# Reading a minibinder interface on a lumazine-binding protein

The surface this minibinder covers combines strands bearing aromatic side chains, an adjoining helical stretch and nearby loops. It belongs to a lumazine-binding protein from Weeksellaceae, or possibly one domain of it. All structures and outcomes here are computed, and none is measured.

Target sequence: MENKNANSITDYEAIINTMKTYTEGFRTGDTKIFNDVFTKDAVMYGYWNGHFVEGSIENLYASVKQAGAAPNIISHVSILDKTTTTALVRNEVEANATGDNFTEFHSLIKEGDVWKIVSKVFHKYDH

Starting binder: MSRRRLSREEREALRARLAVEVMEALIEGYTFAEALKRVRGLSRADITEEVAEAGREAFLRKHPEYQVGYSFRPDGRFAAFFLFRR

Co-folded model of the target and the binder:
Amino acid sequence: MENKNANSITDYEAIINTMKTYTEGFRTGDTKIFNDVFTKDAVMYGYWNGHFVEGSIENLYASVKQAGAAPNIISHVSILDKTTTTALVRNEVEANATGDNFTEFHSLIKEGDVWKIVSKVFHKYDH
Amino acid sequence: MSRRRLSREEREALRARLAVEVMEALIEGYTFAEALKRVRGLSRADITEEVAEAGREAFLRKHPEYQVGYSFRPDGRFAAFFLFRR
């Protein structure tokens, strides 16, 4: 049984708002913001200067604490696909705290009325 | 009280050891900027790619439970070390 609620505009807007809150955590450097964005066991993978980075999303929190705020960060979010409870997101990121740029892929899950990130897979660009 | 100037190799080795101290300060909760100020004798200008990589390798030998990244800004200045847990 499927109706328009599987693809409701409210869910698209909520996913975008989760990603805006995610970006706000970087902008301010306030890692407590991420508590509302990620699931408890969320993970992060990617390459940093040719070195593989893997493990808990706690590594993202640590990196923000170490680098500080990114007042000039900007992002562009594209929802690639979704269901009633799942979503895939592409996020373009420019000018983080160290001046780095990324393309990120996020998997999200709906918990009640809140969408949360389960995984972050990132590509860091060279200068 | 040094009686001679350090060779290039000696300066790079010293800078790599000081970079390890900076990364150890990150473990203690300092930001990179705070950590760098805390470790005398090392500036962002001293941290070339060679020094950053040597520091990373030395840090990982001492702290193998970590993963280490580092970044240079678009203008070529060293930006920060990043510590990730395995």

The 86-residue binder meets the target mainly through two strands. Its first strand hydrogen-bonds to target Trp48, Glu54, Asp100 and His127, while its second lays phenylalanines against Trp48 and the helical stretch. Every substitution is in the binder, and each mutant is built from and compared with the running best, initially the starting design.

## 1. E53I+Q67T+A79I

Problem: What do E53I in helix 3, Q67T in strand 1 and A79I in strand 2 do together?

Solution: The mutant ranks worse. Binder Ile53 cannot keep glutamate's hydrogen bond to target His51. The shorter Thr67 lies against His51 and bonds to the target backbone at Phe52 instead of Glu54. Ile79 meets target Thr98 as alanine did. Elsewhere, the binder's contacts with target His127 disappear.

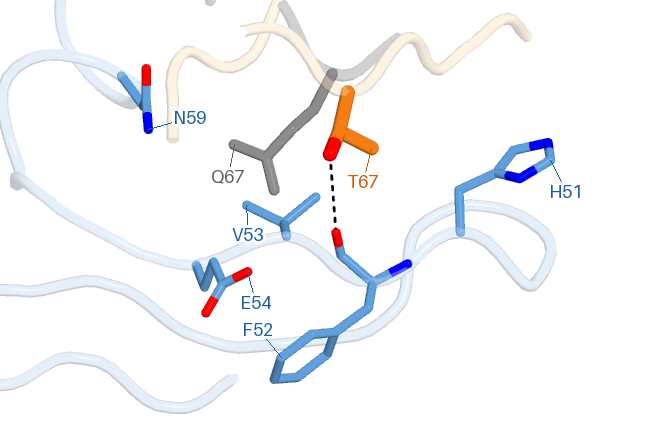
Q67T near target His51, Phe52 and Glu54, with the old side chain gray, the new one orange and target residues blue. These views use one predicted model apiece and draw its polar contacts as dashes; the text counts only contacts that most of the models share.

## 2. G69V+R86Y

Problem: How does the binder fare with G69V in strand 1 and R86Y at its C-terminus?

Solution: It is predicted to bind more tightly and becomes the running best, carrying both substitutions forward. Binder Gly69 only grazed target Trp48, whereas valine, which suits strands, gives that ring a nonpolar partner. Tyr86 rests against target Glu54, which arginine hardly reached. Binder Phe84 trades target Met44 and Trp48 for Ser63. Either substitution could supply the gain.

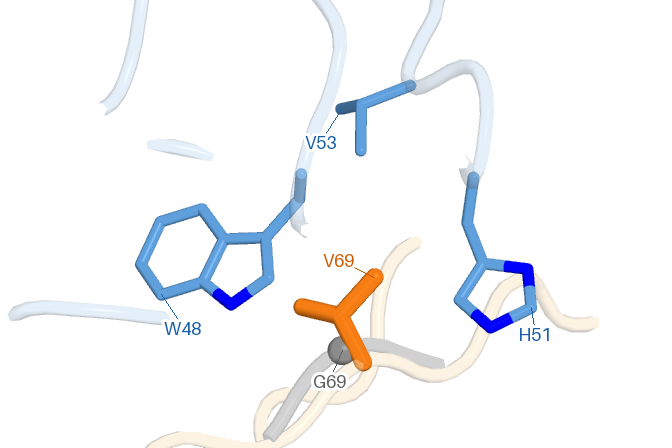
G69V beside target Trp48, His51 and Val53.

## 3. A54R+Q67E

Problem: What follows from adding charges with A54R in helix 3 and Q67E in strand 1?

Solution: Predicted binding is greatly reduced. Binder position 54 stays clear of the target, but Glu67 loses glutamine's hydrogen bond to the target Glu54 backbone. A likely reason is that an amide can donate a hydrogen bond and a carboxylate cannot. Binder Arg56 also loses its bond to target His51.

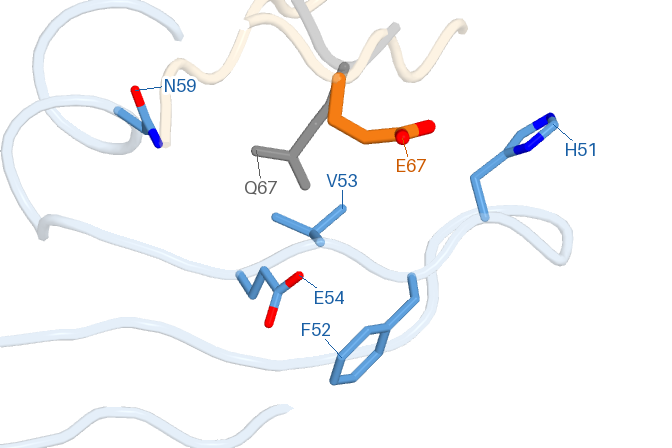
Q67E beside target residues His51 to Glu54.

## 4. E53Q+Y70A+R85K

Problem: Does it help to combine E53Q in helix 3, Y70A in strand 1 and R85K in strand 2?

Solution: The calculation strongly disfavors this mutant. Binder Ala70 loses the backbone hydrogen bonds that tyrosine made to target Trp48 and Asn49, and Lys85 loses arginine's backbone bond to target Asn59. Position 53 gives up only a faint contact with target His51. Side chains may thus matter by holding the backbone in place.

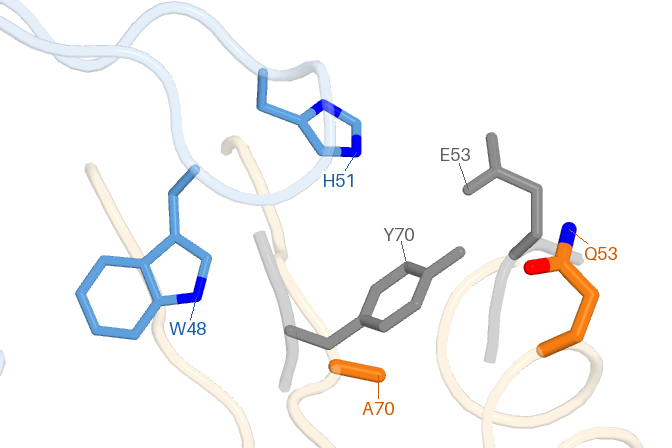
Y70A and E53Q with target Trp48 and His51.

## 5. L36I+Q67E

Problem: What happens when L36I in helix 2 accompanies Q67E?

Solution: A much weaker binder is expected. Binder position 36 makes no lasting contact in either form. Glu67 again lets go of target Glu54 and merely brushes His51 and Phe52. With the other contacts intact, suspicion falls on the glutamate.

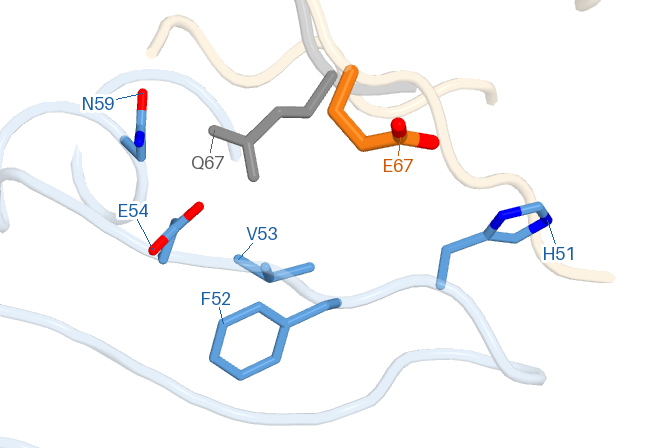
Q67E near target His51, Phe52 and Glu54.

## 6. L26F+R56H+R73M

Problem: How do L26F in helix 1, R56H in helix 3 and R73M in the loop after strand 1 compare with the running best?

Solution: Together they rank far worse. Binder Phe26 fits more closely against target Gln66, and Met73 exchanges arginine's bond to the target Ala97 backbone for contact with Thr98. His56 loses both the hydrogen bond and the close fit that arginine had with target His51, perhaps through its shorter reach.

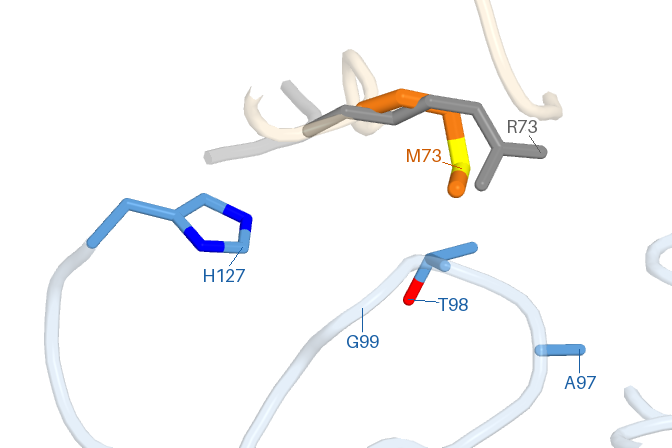
R73M beside target Ala97, Thr98, Gly99 and His127.

## 7. V69L+F72Y+A79S

Problem: What is the effect of V69L and F72Y in strand 1, with A79S in strand 2?

Solution: The mutant is predicted to bind much more weakly. Binder Leu69 reaches target His51 as well as Trp48, and Ser79 gains a bond to the target Thr98 backbone. However, Tyr72 loses its backbone bond to target His127, binder Arg56 leaves His51, and Gln67 switches from target Glu54 to Phe52. The larger leucine may crowd its neighbours.

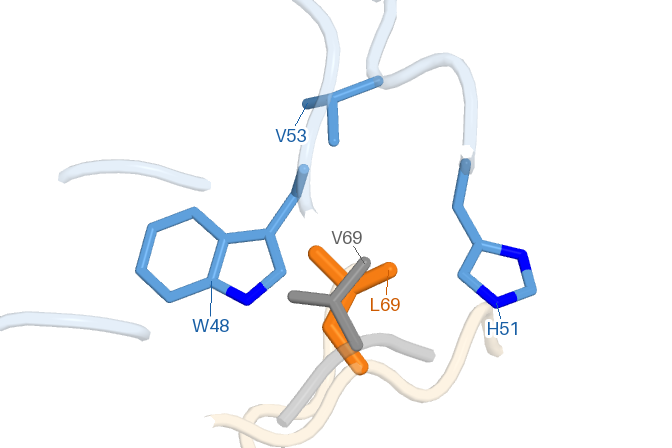
V69L with target Trp48, His51 and Val53.

## 8. P74D+A80V+L83Y

Problem: Where do P74D in the loop and A80V+L83Y in strand 2 leave the design?

Solution: It ranks far worse, and the calculation cannot place it reliably. Previously, binder Pro74 lay against target Gly99 and His127, Ala80 skimmed Thr98, and the Leu83 backbone bonded to Gln66. Losing a rigid proline or adding bulk could disturb this arrangement, but the new contacts are unknown.

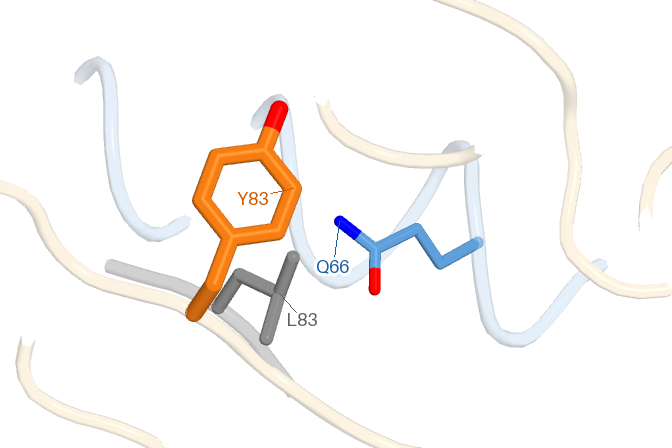
L83Y near target Gln66.

## 9. E12L+L36I+R73G

Problem: What comes of E12L in helix 1, L36I in helix 2 and R73G in the loop?

Solution: Predicted binding is improved, and the running best takes on all three. Binder positions 12 and 36 remain off the interface. Gly73 gives up arginine's bond to the target Ala97 backbone and only grazes Thr98 and His127. The contacts do not explain the gain, though glycine might ease the turn or the other substitutions might steady the fold.

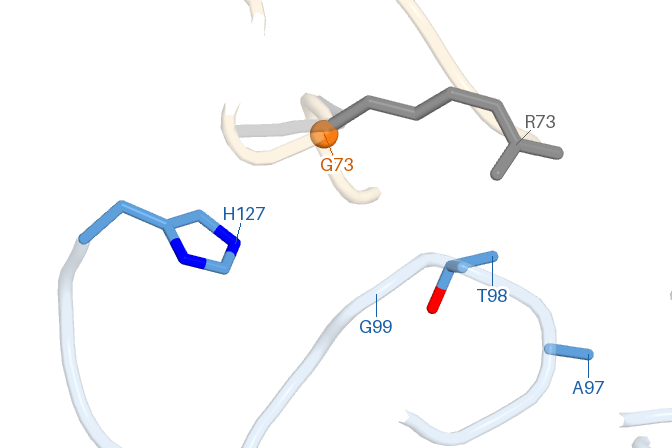
R73G beside target Ala97, Thr98, Gly99 and His127.

## 10. Q67E+F78L+Y86R

Problem: How does the running best respond to Q67E, the loop substitution F78L and the reversion Y86R?

Solution: The result is strongly disfavored by the calculation. Binder Glu67 loses the hydrogen bond to target Glu54, and Arg86 loses tyrosine's contact with that same residue, despite its complementary charge. Position 78 stays away from the target, while binder Pro74 slips off target His127.

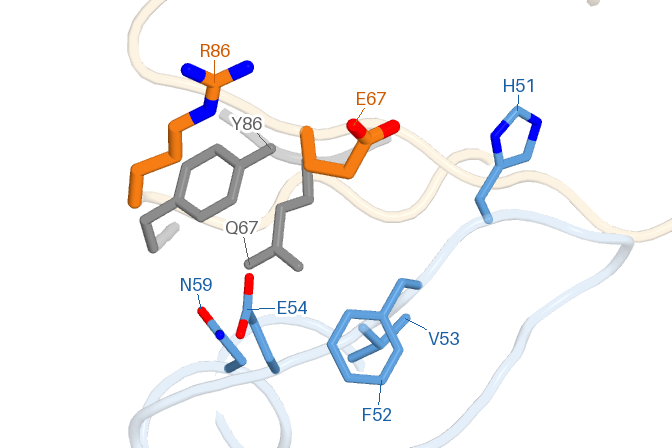
Q67E and Y86R with target residues His51 to Glu54 and Asn59.

## 11. A54R+Q67E

Problem: What does A54R+Q67E do now that the binder carries Leu12, Ile36 and Gly73?

Solution: It again ranks far worse. Binder Arg54 finds no partner on the target, and Glu67 trades the bond to the target Glu54 backbone for glancing contact with His51 and Phe52. Repulsion between the two glutamates may add to the cost.

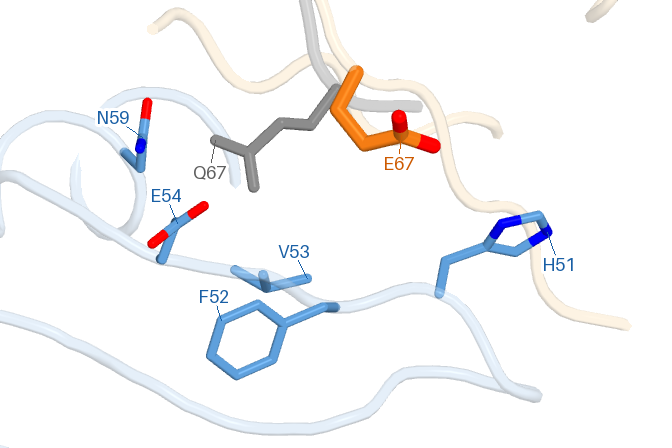
Q67E alongside target His51, Phe52 and Glu54.

## 12. A79R+F82T+L83Y

Problem: What if strand 2 receives A79R+F82T+L83Y?

Solution: The mutant is expected to be a far weaker binder, with no dependable placement on the target. Binder Phe82 had sat among target Trp48, Ser63, Ala67 and Thr98, a space that small, polar threonine probably cannot fill. Enlarging Ala79 beside target Thr98, or Leu83 beside Gln66, could also contribute.

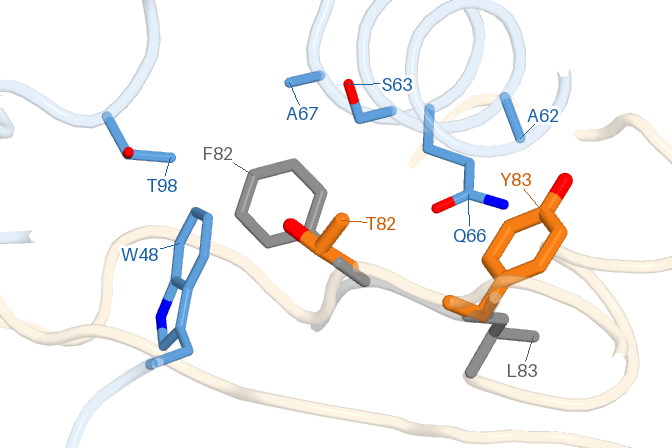
F82T and L83Y, laid onto the earlier design's pose, with target Trp48, Ser63, Gln66, Ala67 and Thr98.

## 13. R40E+F82V+L83V

Problem: How does the loop substitution R40E fare with F82V+L83V in strand 2?

Solution: Predicted binding is reduced. Binder Val82 keeps target Trp48 and Ser63 but no longer reaches Ala67 or Thr98, suggesting that a small nonpolar side chain only partly replaces the ring. Val83 retains the backbone bond to target Gln66, and position 40 remains outside the interface. Binder Phe72 also loses its bond to target His127.

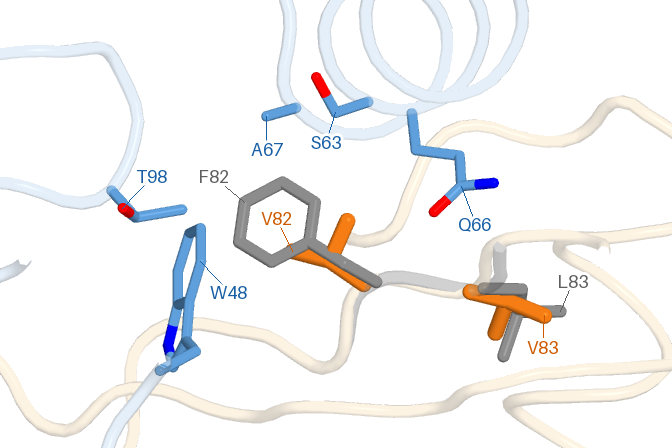
F82V and L83V with target Trp48, Ser63, Gln66, Ala67 and Thr98.

## 14. Q67L+L83N+Y86R

Problem: What results from Q67L in strand 1, L83N in strand 2 and Y86R at the terminus?

Solution: Much weaker binding is predicted. Binder Leu67 settles against target His51 and Val53 but has no polar group for the Glu54 backbone. Arg86 also leaves target Glu54, while Asn83 keeps the backbone bond to target Gln66. Leucine is uncharged, so repulsion cannot explain every loss involving position 67. The missing hydrogen bond is the common thread.

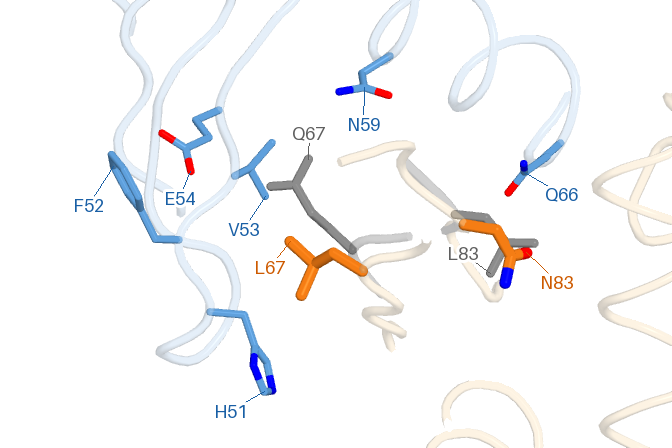
Q67L and L83N with target His51, Val53, Glu54 and Gln66.

## 15. Q67E+F78L

Problem: How does Q67E+F78L perform with binder Tyr86 left in place?

Solution: This mutant also ranks far worse, so the loss does not require Y86R. Binder Glu67 abandons target Glu54, and Leu78 makes no lasting contact. The backbone bonds from binder Tyr70 to target Trp48 and from binder Arg85 to target Asn59 vanish too.

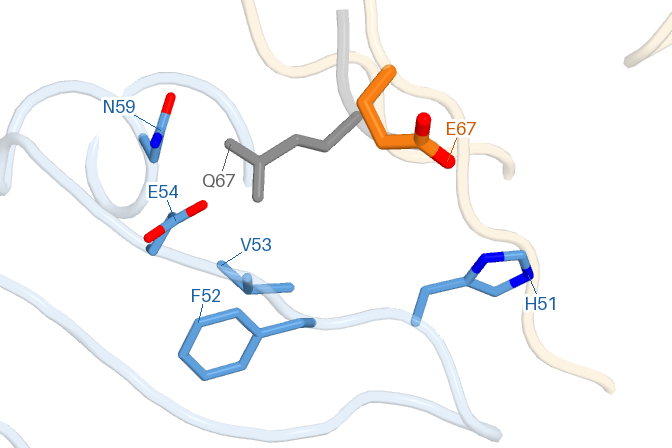
Q67E with target residues His51 to Glu54 and Asn59.

## 16. Q67E+Y70F

Problem: What happens when strand 1 carries Q67E+Y70F?

Solution: The calculation disfavors the pair by a wide margin. Binder Phe70 preserves the backbone bonds to target Trp48 and Asn49 that alanine lacked, so the tyrosine hydroxyl seems unnecessary for them. Glu67, once more detached from target Glu54, is the likelier cause.

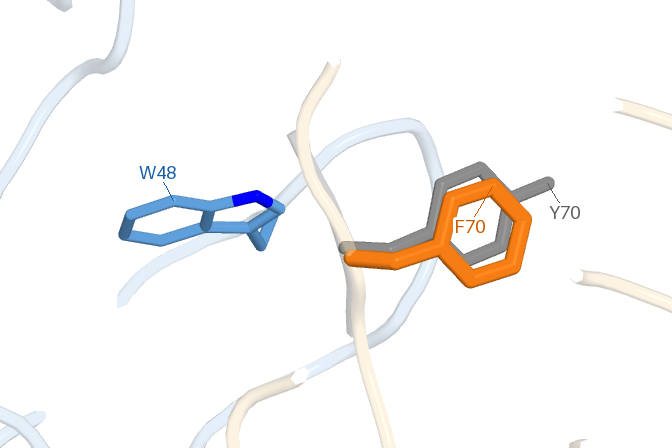
Y70F beside target Trp48.

## 17. Q67E+Y86R

Problem: What does Q67E+Y86R do with binder Phe78 retained?

Solution: Predicted binding drops sharply. Binder Glu67 loses the hydrogen bond to target Glu54, and Arg86 loses the ring's contact with it. Other contacts hold, which points to this corner of the interface without separating the two substitutions.

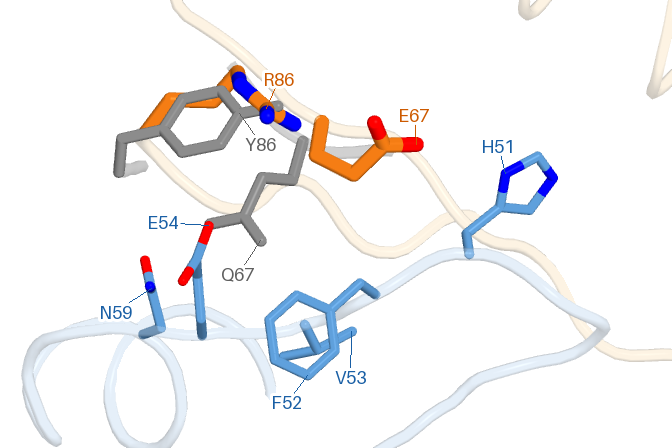
Q67E and Y86R near target His51, Phe52, Glu54 and Asn59.

## 18. Y70F+F82L+F84K

Problem: How do Y70F in strand 1 and F82L+F84K in strand 2 affect the ranking?

Solution: The mutant ranks far worse, and its position on the target is uncertain. Binder Phe84 had covered target Val53, Asn59 and Ser63, where lysine would probably have to bury a charge. Leu82 removes the ring beside target Trp48. Y70F looks milder, having kept its backbone bonds in mutant 16.

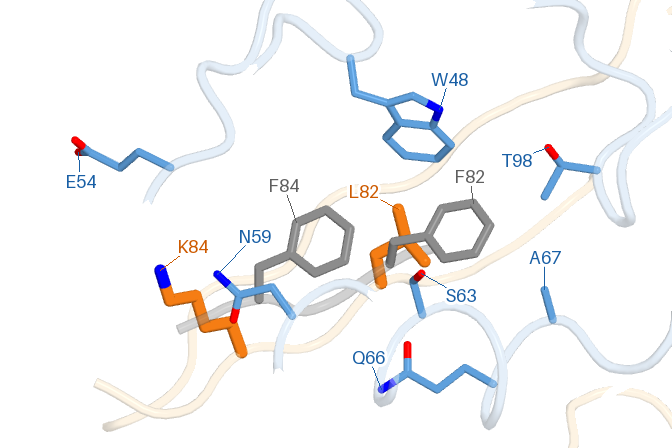
F82L and F84K with target Trp48, Asn59, Ser63, Ala67 and Thr98.

## 19. F81H+L83A

Problem: What is the outcome of F81H+L83A in strand 2?

Solution: The binder is expected to be far weaker, and no trustworthy complex emerges. Binder Phe81 had only skimmed target Gln66, and Leu83 bonded to it through the backbone, so the contacts explain little. Since strand side chains alternate direction, these two may face away from Phe82 and support the binder's own core.

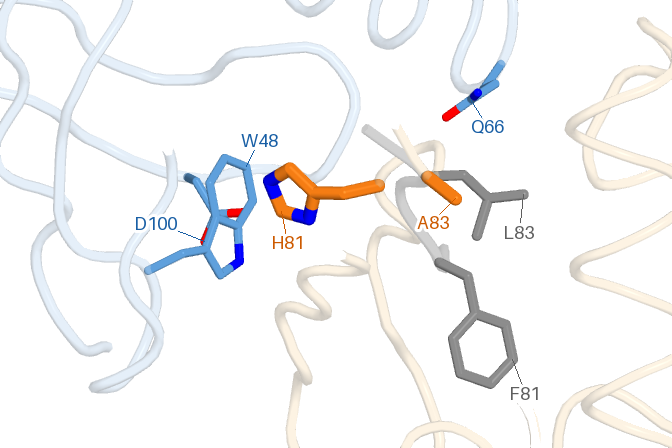
F81H and L83A, laid onto the earlier design's pose, with target Trp48, Gln66 and Asp100.

## The resulting design

The overall best is mutant 9, which carries E12L+L36I+G69V+R73G+R86Y. It ranks far better than the starting design, and its interface is predicted with confidence.

Final binder: MSRRRLSREERLALRARLAVEVMEALIEGYTFAEAIKRVRGLSRADITEEVAEAGREAFLRKHPEYQVVYSFGPDGRFAAFFLFRY

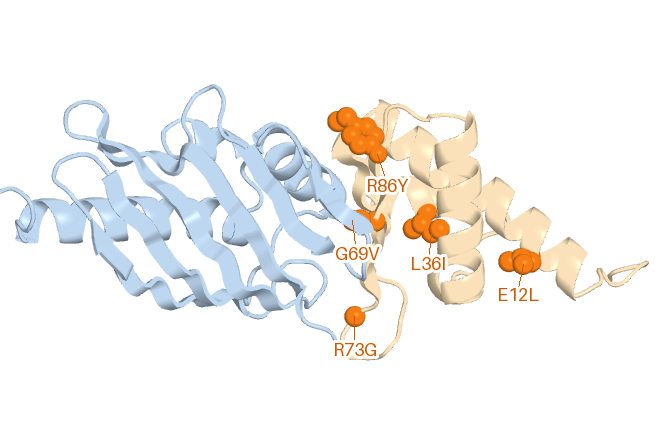
The final complex, with the target pale blue, the binder pale orange and side chains that differ from the start as orange spheres.

## What this target wants

No substitution was tried alone, so these preferences are inferences. Along binder strand 1, the predictions favor glutamine at 67, bonding to the target Glu54 backbone, and compact, nonpolar valine at 69 against target Trp48. An aromatic residue at 70 accompanies backbone bonds to target Trp48 and Asn49, and binder Ser71 bonds to Trp48 and Asp100. Binder Phe72 and Pro74 hold target His127, with glycine accepted between them.

Along strand 2, the predictions favor small Ala79 beside target Thr98, large hydrophobic residues at 81 and 83, and phenylalanines at 82 and 84 to cover the surface between target Trp48, Val53 and the helical stretch. They also favor Tyr86 against target Glu54 and the long Arg56 reaching target His51.

The calculations argue most consistently against replacing binder Gln67, especially with glutamate. They also disfavor mutants that shrink Phe82, put a charge at 84 or break the strands' backbone hydrogen bonds to the target.